How does one small binder cover both a greasy patch of beta sheet and the acidic turn beside it? That is the problem posed by this site on a DUF6916 family protein from Paenibacillus barengoltzii. Nonpolar side chains shed water readily, but burying a carboxylate is costly unless it finds a new polar partner.

The target, possibly one domain of the full protein: MSKQWGYTTAREWIGDSVLVHPEGEEALSLRLVKVIDKGAAGPYEQFSLLFSGAVDRFLRQGLYRVEHPSVGSALWMLVPVGQDEDGYVYEAAFSISKTAESSKREEKRV

The starting binder, a 114-residue nanobody: QVQLVESGGGLVQAEGSLRLSCLVSGDIDIIFSMGWYRQAPGKQREFVARINFEDIIKYADSVRGRFTISKDNSKKTLYLQMGSLQPEDTAVYYCRLNTLGTYWGQGTQVTVSS

Computed backbone of the complex, before any changes:
Amino acid sequence: MSKQWGYTTAREWIGDSVLVHPEGEEALSLRLVKVIDKGAAGPYEQFSLLFSGAVDRFLRQGLYRVEHPSVGSALWMLVPVGQDEDGYVYEAAFSISKTAESSKREEKRV
Amino acid sequence: QVQLVESGGGLVQAEGSLRLSCLVSGDIDIIFSMGWYRQAPGKQREFVARINFEDIIKYADSVRGRFTISKDNSKKTLYLQMGSLQPEDTAVYYCRLNTLGTYWGQGTQVTVSS
């Protein structure tokens, strides 16, 4: 069974691509280029993934099915946040609880 | 409240050099790319050089080998080192910053005399 992923794990994916499946269109690949730490909100870590996309395929803001070996299949909101003549960048923002997994496993008393 | 302020323009003789600076101020969440563009009298604004957030650089063919774009993230400053300047490089040079939108500086005049 896969572990839940978060900020630290996502940084290991920089350079990898995710496959995005827009409804009624061919799939396209987006490459993870940056992970931005947005800090903590209580028990939640907040961060964003920035994806580079080719100029020839634009994705409007929306909810898309994405695939990656470490994530499986998931629905992510992708928001175009930058563009120039050479391409686009998209943001996927996350707020993920880390309390149950990391604190229980690493707590020890001697 | 993003502002771009160019400096470093002026009058220079042919074969001379200038270094342009563009200071970025204001709150910007994500900068996709920054670049230099120029407009000579009676012509359309044209691309000179661009650097994106992955540090991929592009140059117009007319300046390749003579101009160098660079940035200093700690100073929030974009640079254009211009060498081997010729009279046809005379133009107003604009700094451009891309996020969701496009932001332009006021421009700085570069005049190359023969």

Residues are numbered sequentially along each chain, not by an antibody scheme, and CDR1 to CDR3 are the nanobody's binding loops. Every structure and every effect on binding here is a computer prediction, not a measurement. Each mutant is made from, and compared with, the current lead, initially the starting binder.

## Arginine 96 to lysine

Arg96, in CDR3, forms a salt bridge with the target's Glu85. True or false: changing arginine 96 to lysine would boost predicted affinity?

False; predicted affinity falls sharply, and no reliable bound structure emerges. Lysine keeps the positive charge, so arginine's reach or its broad, hydrogen-bonding guanidinium group probably matters too.

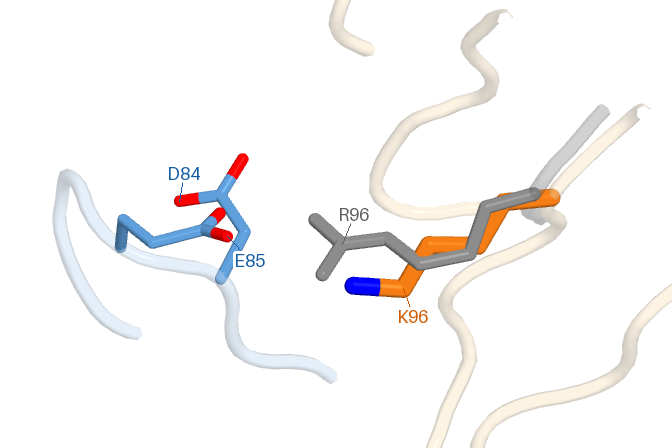
Arginine 96 to lysine, with the old side chain in gray, the new one in orange, and the target's Asp84 and Glu85 in blue. These views use one predicted model apiece and draw its polar contacts as dashes; the description keeps to bonds found in a majority of the models.

## Positions 32 and 96

Phe32, in CDR1, lies against target residues Gly82 to Asp84 and Gly87 to Val89, while Arg96 pairs with Glu85. Does changing phenylalanine 32 to tyrosine and arginine 96 to tryptophan raise predicted binding?

It doesn't; it lowers it greatly, leaving the binder's placement uncertain. Tryptophan cannot form the salt bridge, a plausible cause, though the tyrosine's effect cannot be separated out.

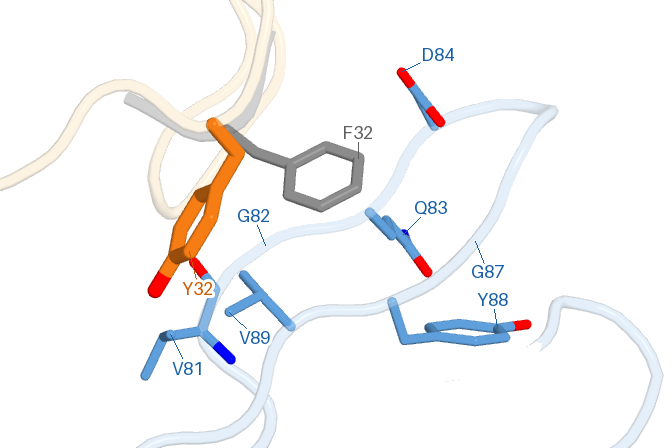
Phenylalanine 32 to tyrosine, overlaid on the lead's pose, with target residues Val81 to Asp84 and Gly87 to Val89.

## Positions 54 and 57

In CDR2, Glu54 forms a salt bridge with the target's Arg31 and touches Val33, while Ile57 has no lasting target contact. After changing glutamate 54 to aspartate and isoleucine 57 to threonine, how well does this nanobody bind?

Much less well than before, the prediction says, and it finds no settled position. The shorter aspartate may struggle to reach Arg31, although Thr57 could also disturb the loop.

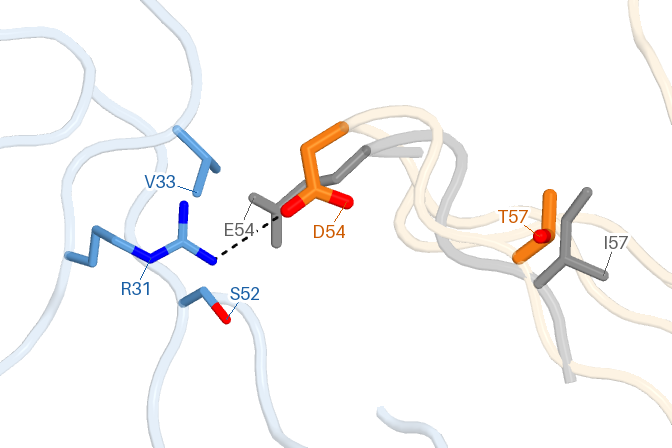
Glutamate 54 to aspartate and isoleucine 57 to threonine, with the target's Arg31, Val33 and Ser52.

## Lysine 58 to isoleucine

Lys58, in CDR2, rests against the target's Asp86 and forms a salt bridge with it. Which tag fits lysine 58 to isoleucine: better, worse or tie?

Worse, by a wide predicted margin, with no dependable picture of the complex. A branched hydrocarbon presumably deprives Asp86 of a charged partner.

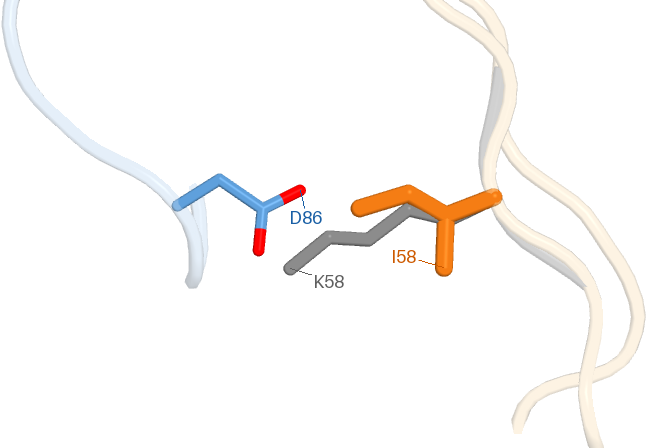
Lysine 58 to isoleucine, overlaid on the lead's pose, with the target's Asp86.

## Leucine 100 to histidine

Leu100, in CDR3, sits against the target's Pro80 and Val81, and its backbone hydrogen-bonds to that of Val81. True or false: leucine 100 to histidine would strengthen predicted binding?

False; computed affinity drops steeply, and the new contacts cannot be assigned. A rigid, polar ring may be a poor match for this nonpolar spot.

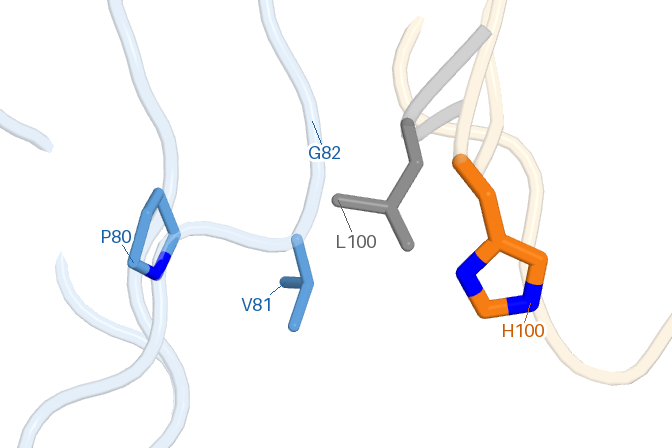
Leucine 100 to histidine, overlaid on the lead's pose, with the target's Pro80, Val81 and Gly82.

## Positions 29 and 99

Asp29, in CDR1, pairs with the target's Lys38 but lies near the like-charged Glu91. Thr99, in CDR3, shares a backbone-to-backbone hydrogen bond with the target's Gln83. Do aspartate 29 to glutamate and threonine 99 to valine together raise predicted binding?

They don't; they lower it severely, and no clear binding mode remains. Glutamate keeps the charge and valine the backbone groups, so the contacts offer no obvious explanation, and neither mutation can be singled out.

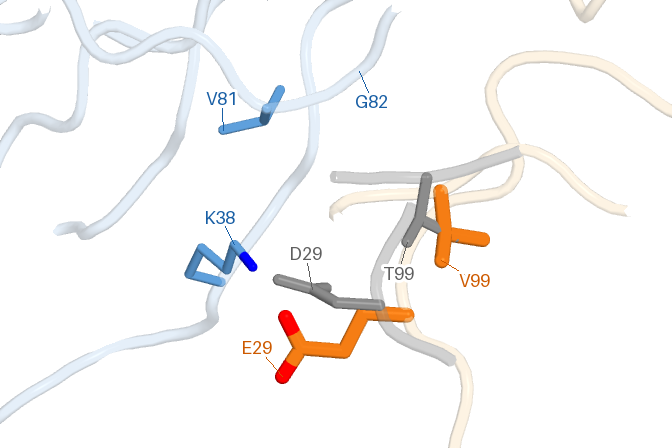
Threonine 99 to valine and aspartate 29 to glutamate, overlaid on the lead's pose, with the target's Lys38, Val81 and Gly82.

## Lysine 58 to glutamine

The binder's Lys58 pairs with the target's Asp86. After changing lysine 58 to glutamine, how well is the nanobody expected to bind?

Far less well than before, and it cannot be placed with confidence. Glutamine is polar but neutral. Together with the isoleucine result, this suggests that the positive charge is what counts.

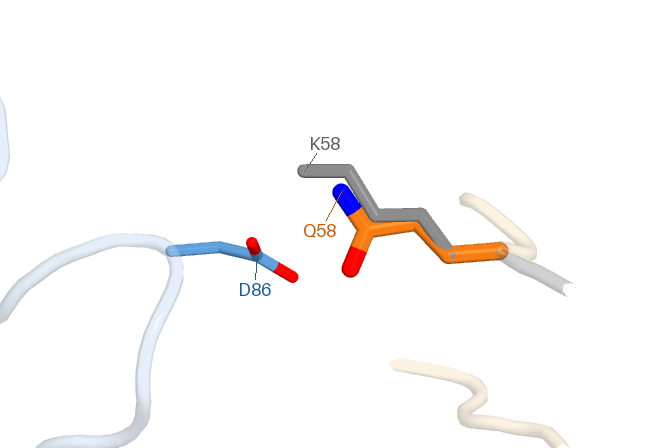
Lysine 58 to glutamine, overlaid on the lead's pose, with the target's Asp86.

## Glutamate 54 to asparagine

The binder's Glu54 meets the target's Arg31 and Val33. Is glutamate 54 to asparagine better, worse or a tie?

Much worse in the prediction, with no trustworthy bound arrangement. Asparagine is shorter and uncharged. Since the aspartate-bearing mutant also fares badly, pairing with Arg31 may take both length and charge.

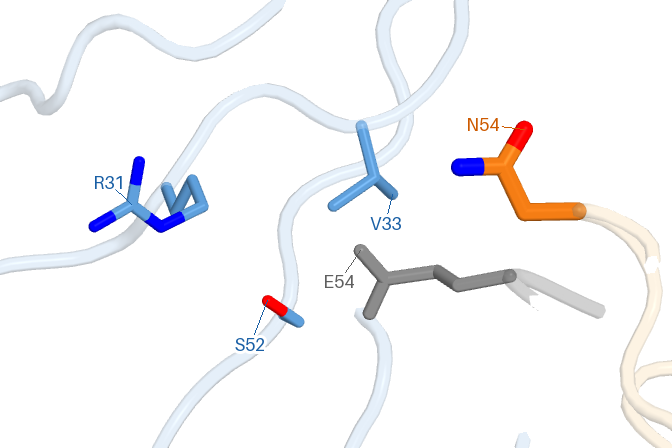
Glutamate 54 to asparagine, with the target's Arg31, Val33 and Ser52.

## Leucine 100 to arginine

The binder's Leu100 covers the target's Pro80 and Val81. True or false: leucine 100 to arginine would boost predicted affinity?

False; it goes far down, and the modelled complex is unreliable. As with histidine, the likely trouble is a polar group, here fully charged, on a nonpolar surface.

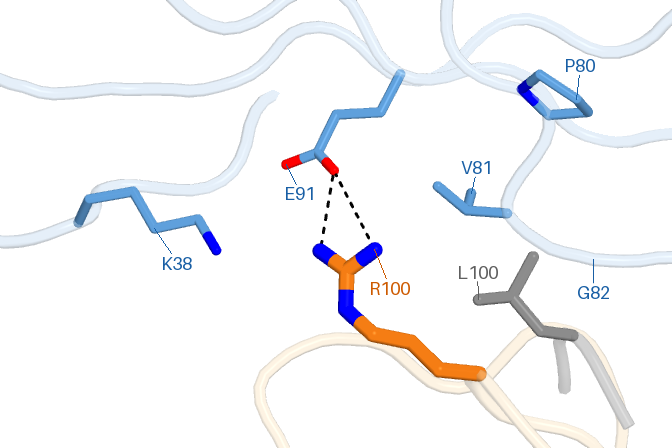
Leucine 100 to arginine, with the target's Lys38, Pro80, Val81, Gly82 and Glu91.

## Leucine 100 to methionine

Besides touching the target's Pro80 and Val81, the binder's Leu100 makes a backbone hydrogen bond with Val81. Does leucine 100 to methionine raise predicted binding?

It does, and this mutant becomes the current lead. Met100 keeps those contacts, extends over Gly82 and Gln83, and adds a hydrogen bond from its backbone to Gln83. A flexible, unbranched, nonpolar chain probably follows the target strand more closely.

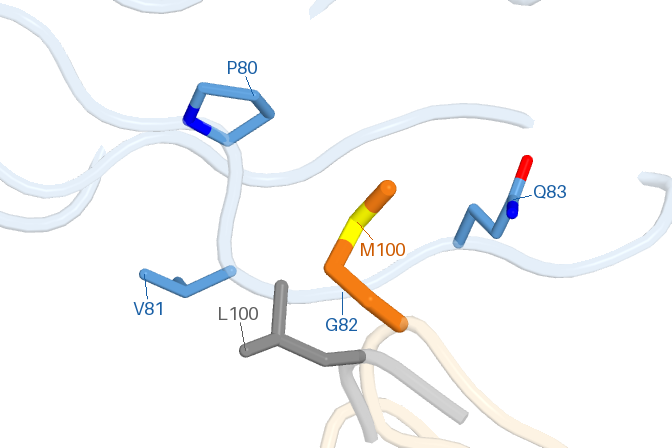
Leucine 100 to methionine, with the target's Pro80, Val81, Gly82 and Gln83.

## Positions 30 and 53

Ile30, in CDR1, touches the target's Leu50 and Val81. Phe53, in CDR2, touches the target's Val33, Leu50 and Val89, and its backbone hydrogen-bonds to Lys34. After changing isoleucine 30 to phenylalanine and phenylalanine 53 to tyrosine, how well does the nanobody bind?

Better than before, by prediction, so both mutations join Met100 in the current lead. Phe30 adds contacts with Gly82 and Val89, while Tyr53 keeps only Val33 and Val89. The binder's Asp29 also no longer sits close to the target's Glu91. The ring at position 30 may fill the hydrophobic patch more fully, but the gain belongs to the pair.

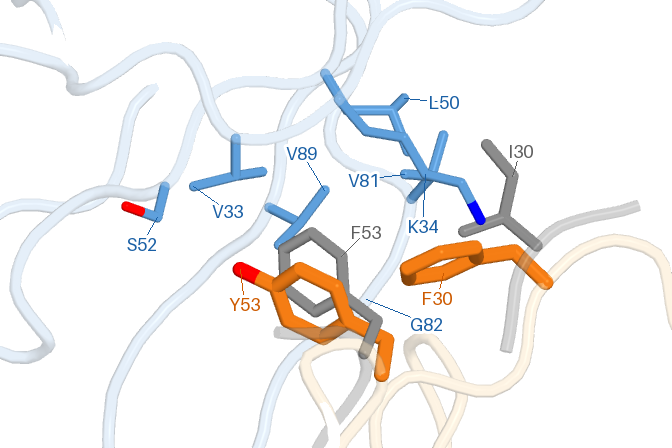
Isoleucine 30 to phenylalanine and phenylalanine 53 to tyrosine, with target residues including Val33, Leu50, Val81, Gly82 and Val89.

## Asparagine 98 to aspartate

Asn98, in CDR3, hydrogen-bonds to the backbone of the target's Gln83 and leans on Asp84. Which tag suits asparagine 98 to aspartate: better, worse or tie?

Worse, with a large predicted loss and no well-defined complex. Aspartate has nearly the same shape, but it lacks the amide's hydrogen-bond donor and probably repels Asp84.

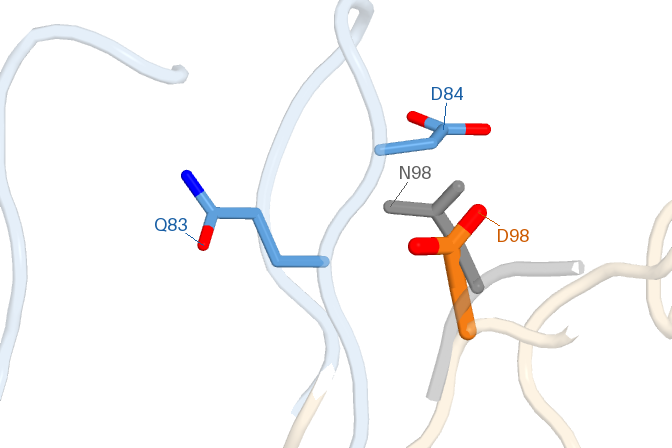
Asparagine 98 to aspartate, with the target's Gln83 and Asp84.

## Phenylalanine 32 to methionine

The binder's Phe32 spans target residues Gly82 to Asp84 and Gly87 to Val89. True or false: phenylalanine 32 to methionine would boost predicted affinity?

True; predicted affinity goes up, and Met32 enters the current lead. It keeps all those contacts except Gly87, while the binder's Arg50 loses its salt bridge to Asp84. These losses don't explain the gain, though a flexible chain may settle more comfortably than a ring.

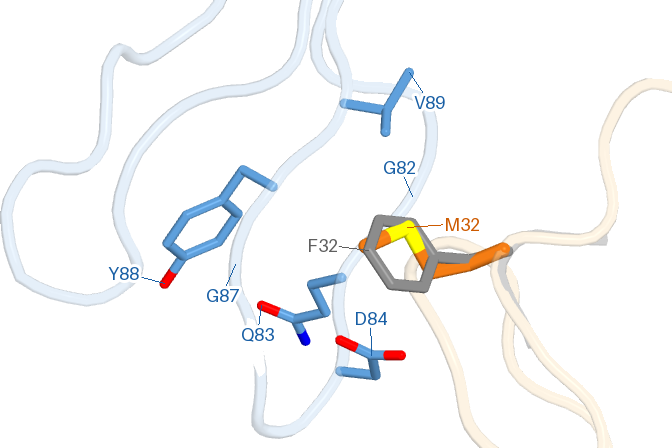
Phenylalanine 32 to methionine, with target residues Gly82 to Asp84 and Gly87 to Val89.

## Phenylalanine 30 to methionine

The binder's Phe30 lies on the target's Leu50, Val81, Gly82 and Val89. Does phenylalanine 30 to methionine raise predicted binding?

It doesn't; it lowers it, so Phe30 stays. Met30 holds Leu50, Val81 and Val89 but misses Gly82, which suggests that the flat phenyl ring covers this patch better.

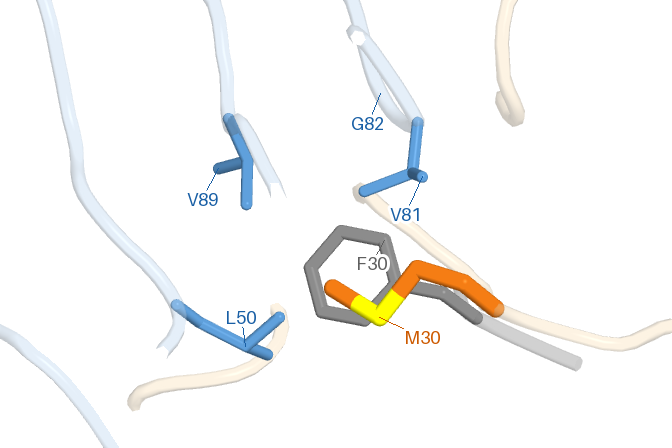
Phenylalanine 30 to methionine, with the target's Leu50, Val81, Gly82 and Val89.

## Positions 30 and 98

The binder's Phe30 covers the target's Leu50, Val81, Gly82 and Val89, while Asn98 engages Gln83 and Asp84. After changing phenylalanine 30 to tryptophan and asparagine 98 to threonine, how well is the nanobody expected to bind?

Much less well than before. Trp30 gains a hydrogen bond to the Val81 backbone but loses Gly82. Thr98 only grazes Gln83 and Asp84, and the binder's Ser33 loses its hydrogen bond to Asp84. A loosened polar network is a likely cause, though either mutation could contribute.

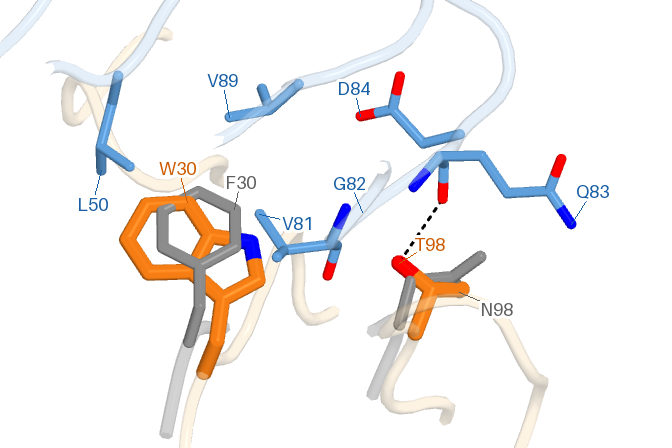
Phenylalanine 30 to tryptophan and asparagine 98 to threonine, with target residues Leu50, Val81 to Asp84, and Val89.

## Tryptophans at 30 and 53

The binder's Tyr53 touches the target's Val33 and Val89, and Phe30 touches Leu50, Val81, Gly82 and Val89. Is phenylalanine 30 to tryptophan with tyrosine 53 to tryptophan better, worse or a tie?

Far worse, as computed. Trp53 adds contacts with Lys34 and Leu50, but Trp30 misses Gly82. Elsewhere, the binder's Met32 leaves Tyr88, and its Glu54 loses both Val33 and the Arg31 salt bridge. Together, the bulky rings may push their neighbours out of place.

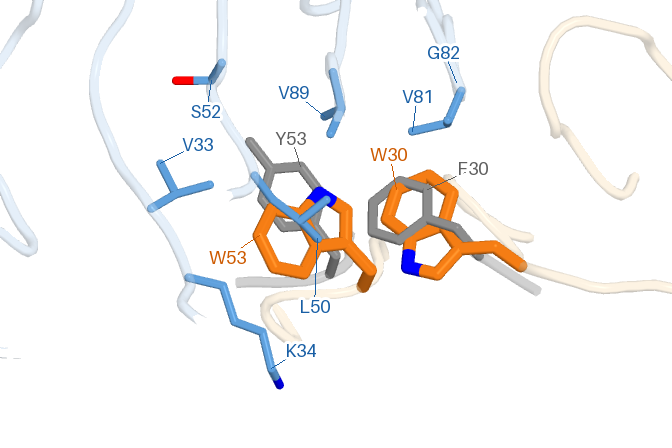
Phenylalanine 30 to tryptophan and tyrosine 53 to tryptophan, with target residues including Val33, Lys34, Leu50, Val81 and Val89.

## Positions 30 and 32

The binder's Phe30 and Met32 share the target's Gly82 and Val89, with Phe30 also on Leu50 and Val81, and Met32 on Gln83, Asp84 and Tyr88. True or false: phenylalanine 30 to proline with methionine 32 to phenylalanine would boost predicted affinity?

False; predicted affinity plunges, and no convincing complex emerges. Earlier leads accommodate Phe32, so suspicion falls mainly on proline, which is small and constrains the backbone, but it is not tested alone.

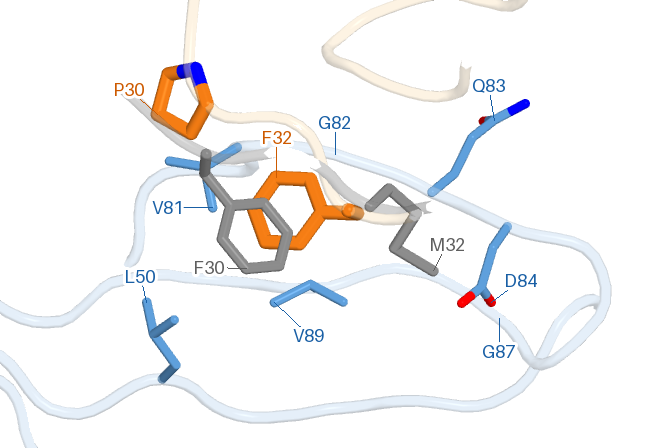
Methionine 32 to phenylalanine and phenylalanine 30 to proline, with target residues Leu50, Val81 to Asp84, Gly87 and Val89.

## What this target wants

The best design carries isoleucine 30 to phenylalanine, phenylalanine 32 to methionine, phenylalanine 53 to tyrosine and leucine 100 to methionine. It is predicted to bind far better than the starting nanobody, with a confidently modelled interface.

Its sequence: QVQLVESGGGLVQAEGSLRLSCLVSGDIDFIMSMGWYRQAPGKQREFVARINYEDIIKYADSVRGRFTISKDNSKKTLYLQMGSLQPEDTAVYYCRLNTMGTYWGQGTQVTVSS

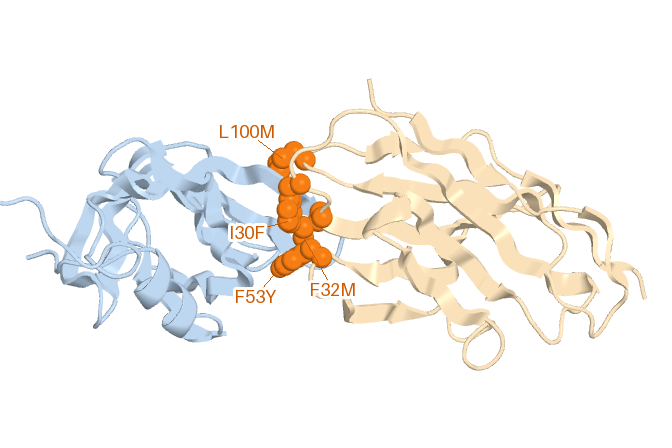
The whole final complex, with the target in pale blue, the binder in pale orange, and the side chains that differ from the start as orange spheres.

Around the target's acidic turn, the predictions favor positive charges and hydrogen-bond donors on the binder: Arg96 for Glu85, Lys58 for Asp86, and Asn98 for the Gln83 backbone beside Asp84. The binder's Ser33, Tyr37 and Arg50 also contact this turn but are never varied. Elsewhere, the binder's Glu54 suits the target's Arg31, and Thr99 pairs backbones with Gln83.

On the target's strands, the predictions favor largely nonpolar side chains of matching shape: Phe30 over Leu50, Val81, Gly82 and Val89, flexible methionines at binder positions 32 and 100, and Tyr53 on Val33 and Val89, although tyrosine's own contribution is never isolated.

They disfavor neutralizing binder positions 54 or 58, even a lysine in place of Arg96, an acid at 98, histidine or arginine at 100, and paired tryptophans at 30 and 53. The favored course is to preserve the charged and hydrogen-bonding side chains while refining the hydrophobic fit beside them.